Researcher: The target is a helix-turn-helix protein from Clostridiaceae: MRVTPIRLKRINAGINCDEAISMLGISKSMLYKIEIGNRSPSKNVIAKMSELYKCPVDDIFKAIKITRKLDKGVDKV

The starting minibinder is: PSINKKVLEKLKKLAASVSTPEEIEEKAKEVAGLVASLVEEAGGSPEDIFEVVLEVMIDPEFDALEDGNEQATELMDALLDLTEQ

Predicted complex (target, then binder):
Amino acid sequence: MRVTPIRLKRINAGINCDEAISMLGISKSMLYKIEIGNRSPSKNVIAKMSELYKCPVDDIFKAIKITRKLDKGVDKV
Amino acid sequence: PSINKKVLEKLKKLAASVSTPEEIEEKAKEVAGLVASLVEEAGGSPEDIFEVVLEVMIDPEFDALEDGNEQATELMDALLDLTEQ
Repeated sequence: MRVTPIRLKRINAGINCDEAISMLGISKSMLYKIEIGNRSPSKNVIAKMSELYKCPVDDIFKAIKITRKLDKGVDKV
Repeated sequence: PSINKKVLEKLKKLAASVSTPEEIEEKAKEVAGLVASLVEEAGGSPEDIFEVVLEVMIDPEFDALEDGNEQATELMDALLDLTEQ
């Protein structure tokens, strides 16, 4: 699985997958969908990501937006 | 049918009934075994097993199944646990 901007924010924060699903209150399936760019997280999850990943909310939004854009474009190259 | 389609159809059948946590684990192992067998038959590598699971997870048909079926989500989560690195 390739590293996307939002996945990199989690990895750089030292948060593993199991910790993230527990702390964010989402399923493992949903975390993978968000990190692939198949789904956007809710506003509540974004706020929790900011807190958990020690990253400003605007940077979380930017990472999610770029991740979604990559999913829509890269598979078509 | 493709590997992904065969796996998707198996997941749909297994998610059609309510399951205990123990039964979910057994079902996930059954699906993981199916994926591994199909990947090997196609000449793939063990690394391809997780990629197949991810491709099925984001398939619009399975994604729609998860909407309103917690058993499907629990099954996929267990399958991801078994196949991730």

Modeller: All structures and outcomes here are computed predictions, unverified by measurement.

Researcher: True or false: a design with p.Glu66Asn and p.Glu84Arg would outperform the starting binder.

Modeller: False, it is predicted to underperform badly. Binder Glu66, in helix 4, hydrogen-bonds to target Ser29 and forms a salt bridge with Lys33. Binder Glu84, in the terminal loop, pairs with target Lys28 and hydrogen-bonds to Tyr32. With one charge removed and the other reversed, no reliable complex emerges, plausibly because both lysines lose an acidic partner. The starting design remains the incumbent.

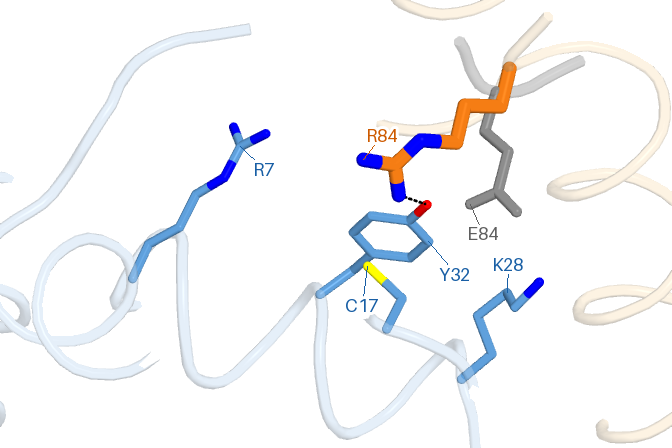
Binder p.Glu84Arg near target Arg7, Cys17, Lys28 and Tyr32, with the old side chain gray, the new one orange and target residues blue. Here and below, any dashes link polar atoms that lie close in one sampled model; the description keeps to bonds found in a majority of the models.

Researcher: Do p.Pro1Met and p.Lys10Glu cost us anything in binding?

Modeller: No, predicted binding improves. Neither binder position, at the N-terminus and in helix 1, keeps contact with the target before or after. Binder Ile58 gains packing against target Ile36, though how the substitutions would cause that is unclear. Both carry forward in the new incumbent.

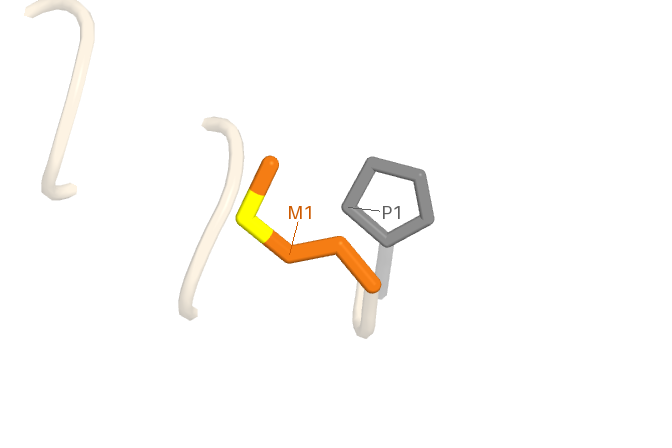
Binder p.Pro1Met, with no target residue close enough to draw.

Researcher: Is the version with p.Leu54Met and p.Leu80Ile a better binder than the incumbent?

Modeller: No, it is predicted to be far poorer. Binder Leu54, in helix 3, rests against target Met1 and Tyr32, while binder Leu80, in helix 5, fits against target Lys28, Ser29 and Tyr32. Both replacements are hydrophobic, yet the design cannot be placed with confidence. Shape may matter around Tyr32, since methionine is longer than leucine and isoleucine branches nearer the backbone.

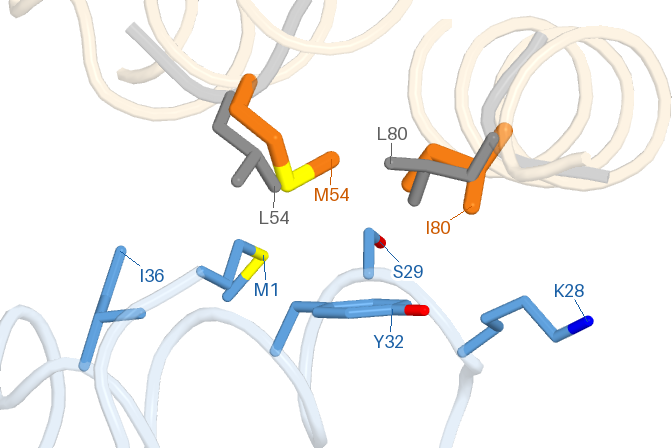
Binder p.Leu80Ile and p.Leu54Met with target Met1, Lys28, Ser29, Tyr32 and Ile36.

Researcher: Does a design with p.Ile58Ser and p.Leu80Asp retain less affinity than the incumbent?

Modeller: Yes, much less is predicted, and its position on the target becomes uncertain. Binder Ile58, in helix 3, lies against target Ile36 and Asn38, and a small polar serine offers little surface for that packing. Aspartate puts a charge where binder Leu80 meets the target's aromatic Tyr32. Either change could undermine the interface.

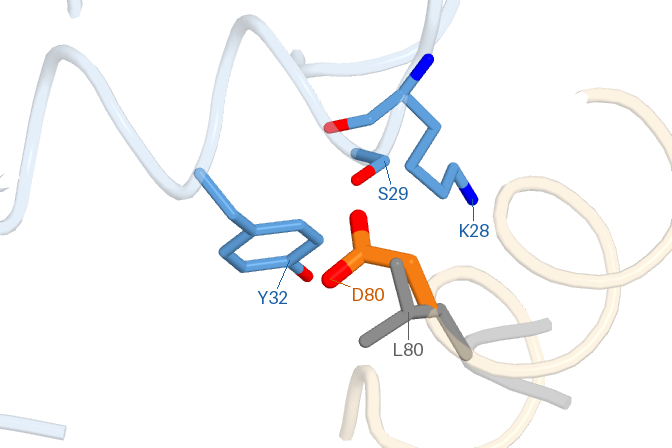
Binder p.Leu80Asp, overlaid on the incumbent's pose, with target Lys28, Ser29 and Tyr32.

Researcher: Should I expect p.Leu54Trp and p.Asp81Trp to boost binding?

Modeller: No, expect a steep decline, with no dependable bound arrangement. Tryptophan may be too bulky for binder Leu54's place beside target Met1 and Tyr32. Replacing binder Asp81, in helix 5, also removes a salt bridge to target Lys28, and this design cannot separate the two effects.

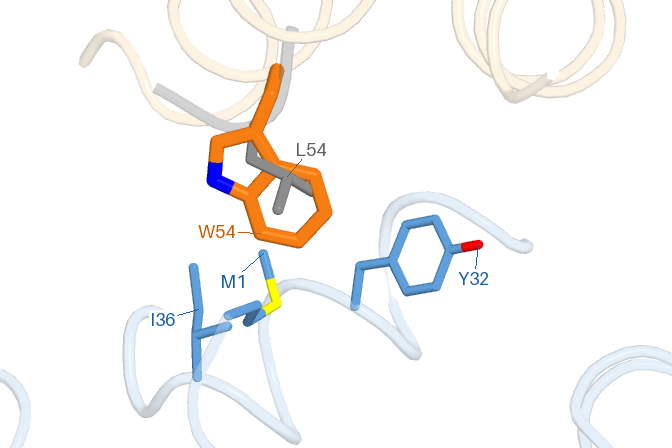
Binder p.Leu54Trp with target Met1, Tyr32 and Ile36.

Researcher: Evaluate p.Ile58Trp, p.Asp63Gly and p.Glu66Pro: better binder, worse binder, or equivalent?

Modeller: A far worse binder in the prediction, without a settled placement. In the incumbent's helix 4, Asp63 bridges target Lys33 and Arg39, and Glu66 engages target Ser29 and Lys33. Glycine and proline remove those acids and tend to destabilize helices, while tryptophan may crowd target Ile36 and Asn38.

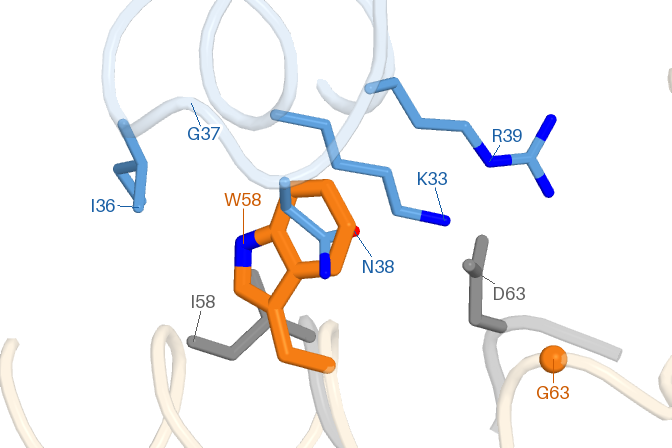
Binder p.Ile58Trp and p.Asp63Gly, overlaid on the incumbent's pose, with target Lys33, Ile36, Asn38 and Arg39.

Researcher: True or false: a design with p.Met57Tyr, p.Ile58Tyr and p.Asp67Tyr would outperform the incumbent.

Modeller: False, it is expected to fall far short, and its contacts cannot be assigned reliably. Binder Met57, in helix 3, lies across target Ser29, Tyr32 and Lys33. Rigid rings may fit poorly in place of this flexible chain and its neighbour Ile58. The third tyrosine removes the salt bridge from binder Asp67, in helix 4, to target Arg39.

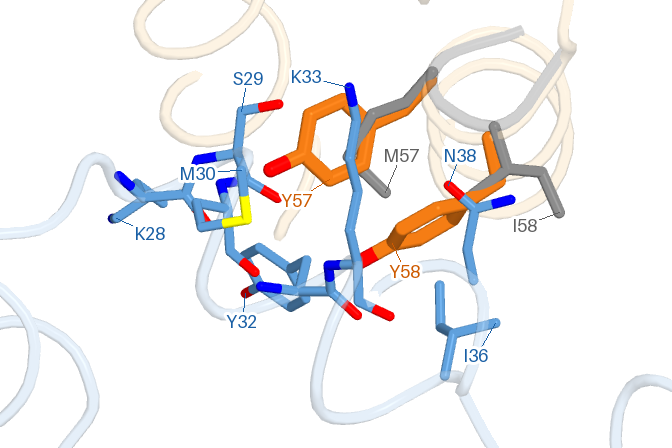
Binder p.Met57Tyr and p.Ile58Tyr, overlaid on the incumbent's pose, with target Ser29, Tyr32, Lys33, Ile36 and Asn38.

Researcher: Do p.Phe50Arg and p.Asp63Gln cost us any binding?

Modeller: Yes, the predicted loss is large, and no convincing complex forms. Binder Phe50, in helix 3, packs against target Tyr32, so arginine trades an aromatic contact for a positive charge facing an already basic site. Glutamine can hydrogen-bond, but it cannot reproduce binder Asp63's salt bridges to target Lys33 and Arg39.

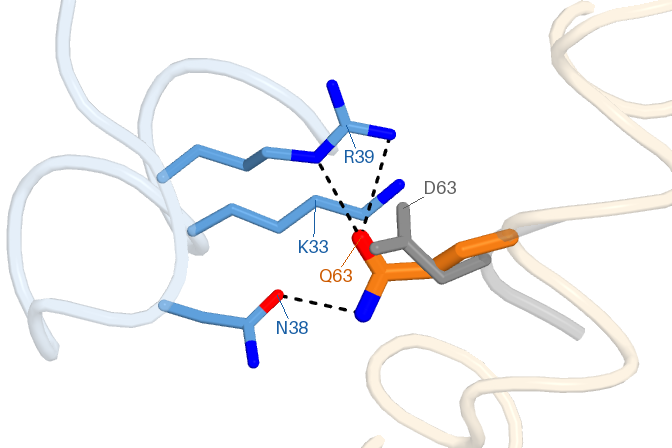
Binder p.Asp63Gln with target Lys33, Asn38 and Arg39.

Researcher: Is the version with p.Leu54Glu, p.Asp63Arg and p.Asp81Glu a better binder than the incumbent?

Modeller: No, it is modelled as much poorer, with no clear way to dock. Glutamate brings charge into binder Leu54's packing against target Met1 and Tyr32, and arginine at binder position 63 probably repels target Lys33 and Arg39. The change at binder position 81 keeps an acid available for target Lys28, but its separate effect is unknown.

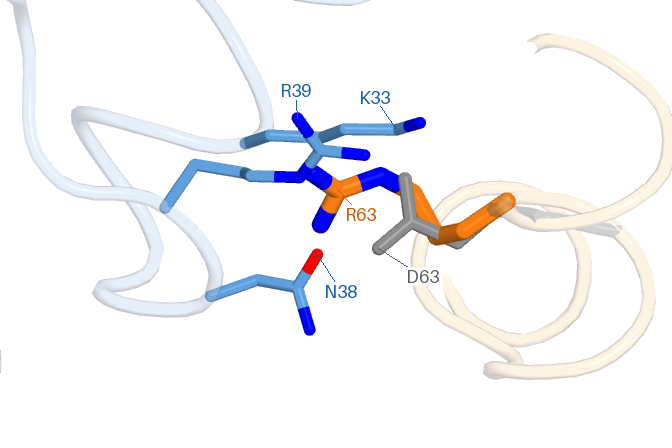
Binder p.Asp63Arg, overlaid on the incumbent's pose, with target Lys33, Asn38 and Arg39.

Researcher: Does a design with p.Asp63Trp and p.Glu84Gln retain less affinity?

Modeller: Yes, its computed affinity is far lower and its placement unreliable. Binder Asp63 pairs with target Lys33 and Arg39, and binder Glu84 with target Lys28. Both replacements are neutral, so the design probably suffers from losing charge pairing at both ends of the site. Tryptophan's bulk may add to that.

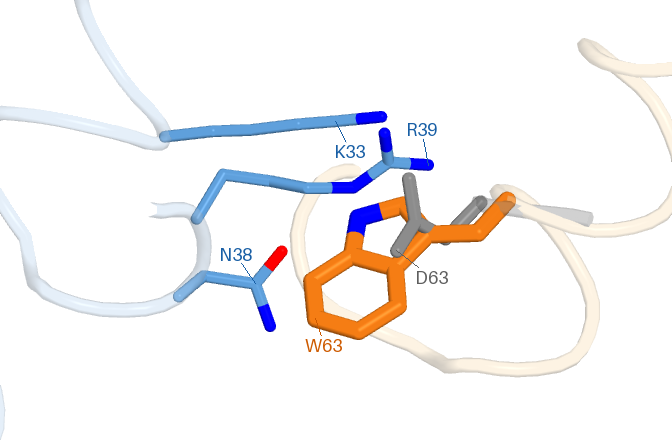
Binder p.Asp63Trp, overlaid on the incumbent's pose, with target Lys33, Asn38 and Arg39.

Researcher: Should I expect p.Glu51Lys and p.Asp81Leu to boost binding?

Modeller: No, expect about the same binding, so the incumbent stays. Binder Glu51, in helix 3, hydrogen-bonds to the backbone of target Met1, whereas the lysine leans on target Val77. Leucine at binder position 81 loses the salt bridge to target Lys28 but still packs against it, and it removes a like charge near target Asp18. These changes may offset one another, and neither original acid appears essential.

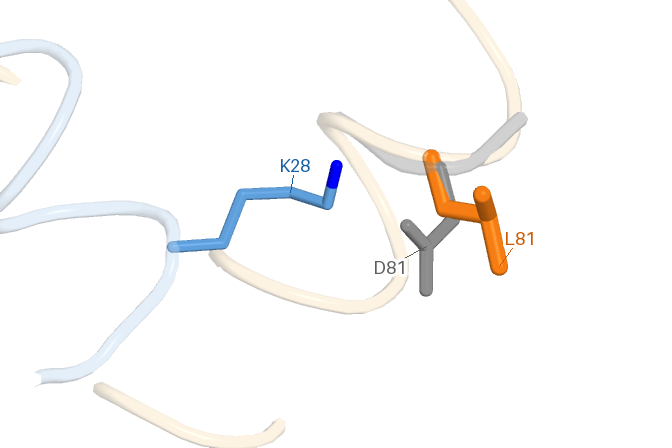
Binder p.Asp81Leu with target Lys28.

Researcher: Evaluate p.Glu26Ala, p.Gly33Gln and p.Asp48Glu: better, worse, or equivalent?

Modeller: A better binder by prediction, and the new incumbent. Binder positions 26 and 33, in helix 2, and 48, in helix 3, make no lasting target contact before or after, so contacts do not explain the gain. Each new residue generally favors a helix more than the one it replaces, which might steady the fold.

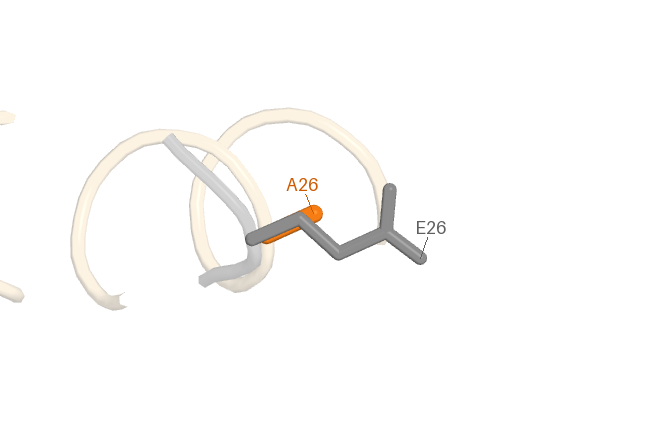
Binder p.Glu26Ala, with no target residue close enough to draw.

Researcher: True or false: adding p.Glu25Arg and p.Thr73Ala would outperform this incumbent.

Modeller: False, it is predicted to bind far worse. Binder position 25, in helix 2, has no persistent target contact with either side chain. Binder Thr73, in helix 5, only grazes target Ser27, and alanine loses that touch, while binder Phe50 gains packing against target Met1. These small contact changes do not account for so large a drop.

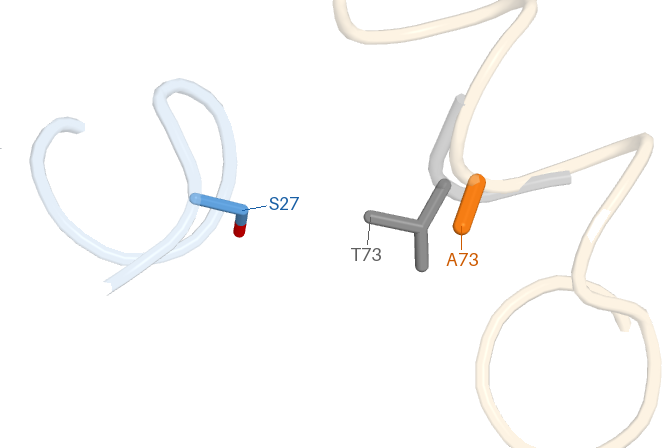
Binder p.Thr73Ala with target Ser27.

Researcher: Do p.Met57Trp and p.Glu66His cost us anything?

Modeller: Yes, modelled binding falls sharply, leaving no trustworthy bound structure. Binder Met57 and Glu66 both meet target Ser29 and Lys33, the first by packing and the second through a hydrogen bond and a salt bridge. Tryptophan may overfill that space, and a mostly neutral histidine is a poor substitute for an acid beside lysine.

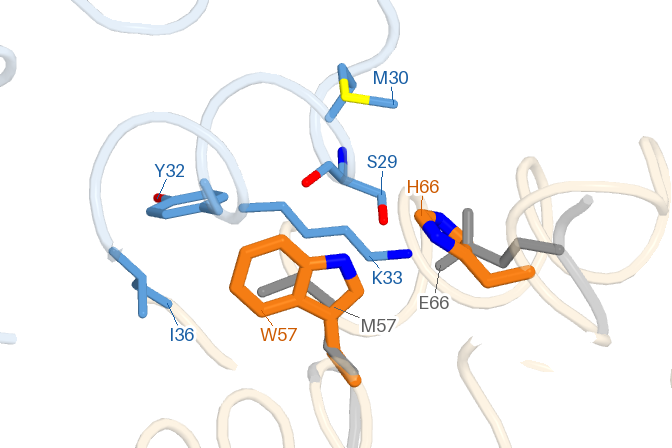
Binder p.Met57Trp and p.Glu66His, overlaid on the incumbent's pose, with target Ser29, Met30, Tyr32, Lys33 and Ile36.

Researcher: Is the version with p.Asp63Tyr, p.Asp67Glu and p.Glu84Trp a better binder than the incumbent?

Modeller: No, it is predicted to be much poorer, and its docking is uncertain. Aromatic rings cannot replace the salt bridges from binder Asp63 to target Lys33 and Arg39, or from binder Glu84 to target Lys28. Glutamate at binder position 67 keeps the charge that pairs with target Arg39, but its extra length cannot be judged separately.

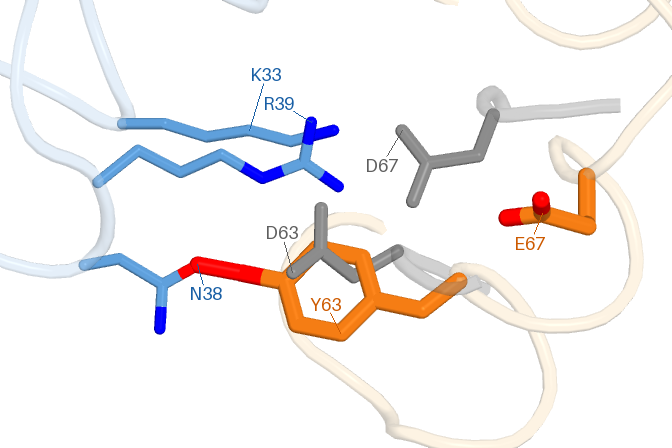
Binder p.Asp63Tyr and p.Asp67Glu with target Lys33, Asn38 and Arg39.

Researcher: Does a design with p.Lys13Glu and p.Glu74Ala retain less affinity than the incumbent?

Modeller: No, it is predicted to hold more, and both substitutions carry forward. Binder positions 13, in helix 1, and 74, in helix 5, lack stable target contacts before and after. A more negative binder might suit this basic site, but net charge alone cannot be the rule, since p.Glu51Lys with p.Asp81Leu moves it the other way without a clear penalty.

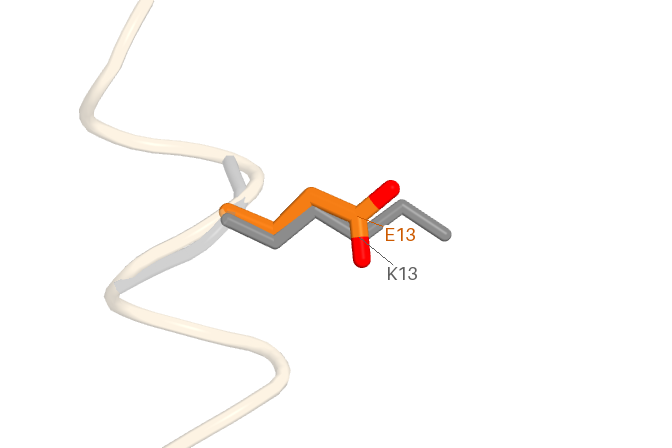
Binder p.Lys13Glu, with no target residue close enough to draw.

Researcher: Which design is best overall?

Modeller: The one carrying p.Pro1Met, p.Lys10Glu, p.Lys13Glu, p.Glu26Ala, p.Gly33Gln, p.Asp48Glu and p.Glu74Ala. It is predicted to bind far better than the start, with a confidently modelled interface. Its sequence is: MSINKKVLEELKELAASVSTPEEIEAKAKEVAQLVASLVEEAGGSPEEIFEVVLEVMIDPEFDALEDGNEQATALMDALLDLTEQ

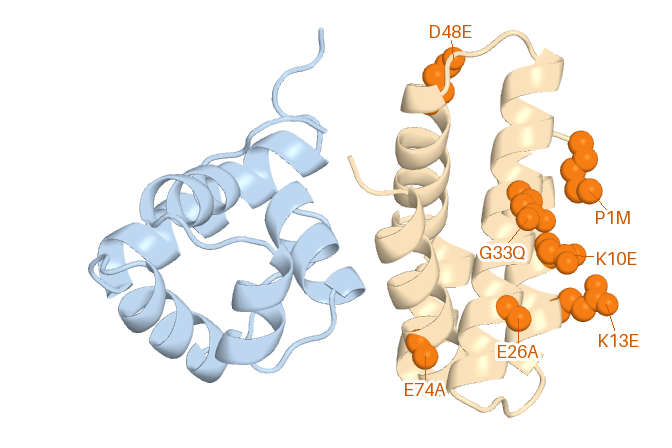
The final complex, with the target pale blue, the binder pale orange and side chains that differ from the start as orange spheres.

Researcher: What does this target want from a binder?

Modeller: The predictions favor a hydrophobic patch flanked by acids. Binder Phe50, Leu54, Met57 and Leu80 gather around target Tyr32, with binder Ile58 against target Asn38. On one side, binder Asp63, Glu66 and Asp67 pair with target Lys33 and Arg39. On the other, binder Glu84 engages target Lys28 and Tyr32, and binder Asp77, never varied here, hydrogen-bonds to the backbone of target Lys28 and Ser29. Binder Glu51 and Asp81 seem more negotiable.

The predictions argue against enlarging, charging or even subtly reshaping the hydrophobic patch, and against removing the acids at binder positions 63, 66, 67 and 84, although grouped substitutions leave individual contributions unresolved. They favor preserving that interface and refining positions outside it, perhaps with helix-friendly residues, while checking each change, since even peripheral substitutions can carry a large predicted cost.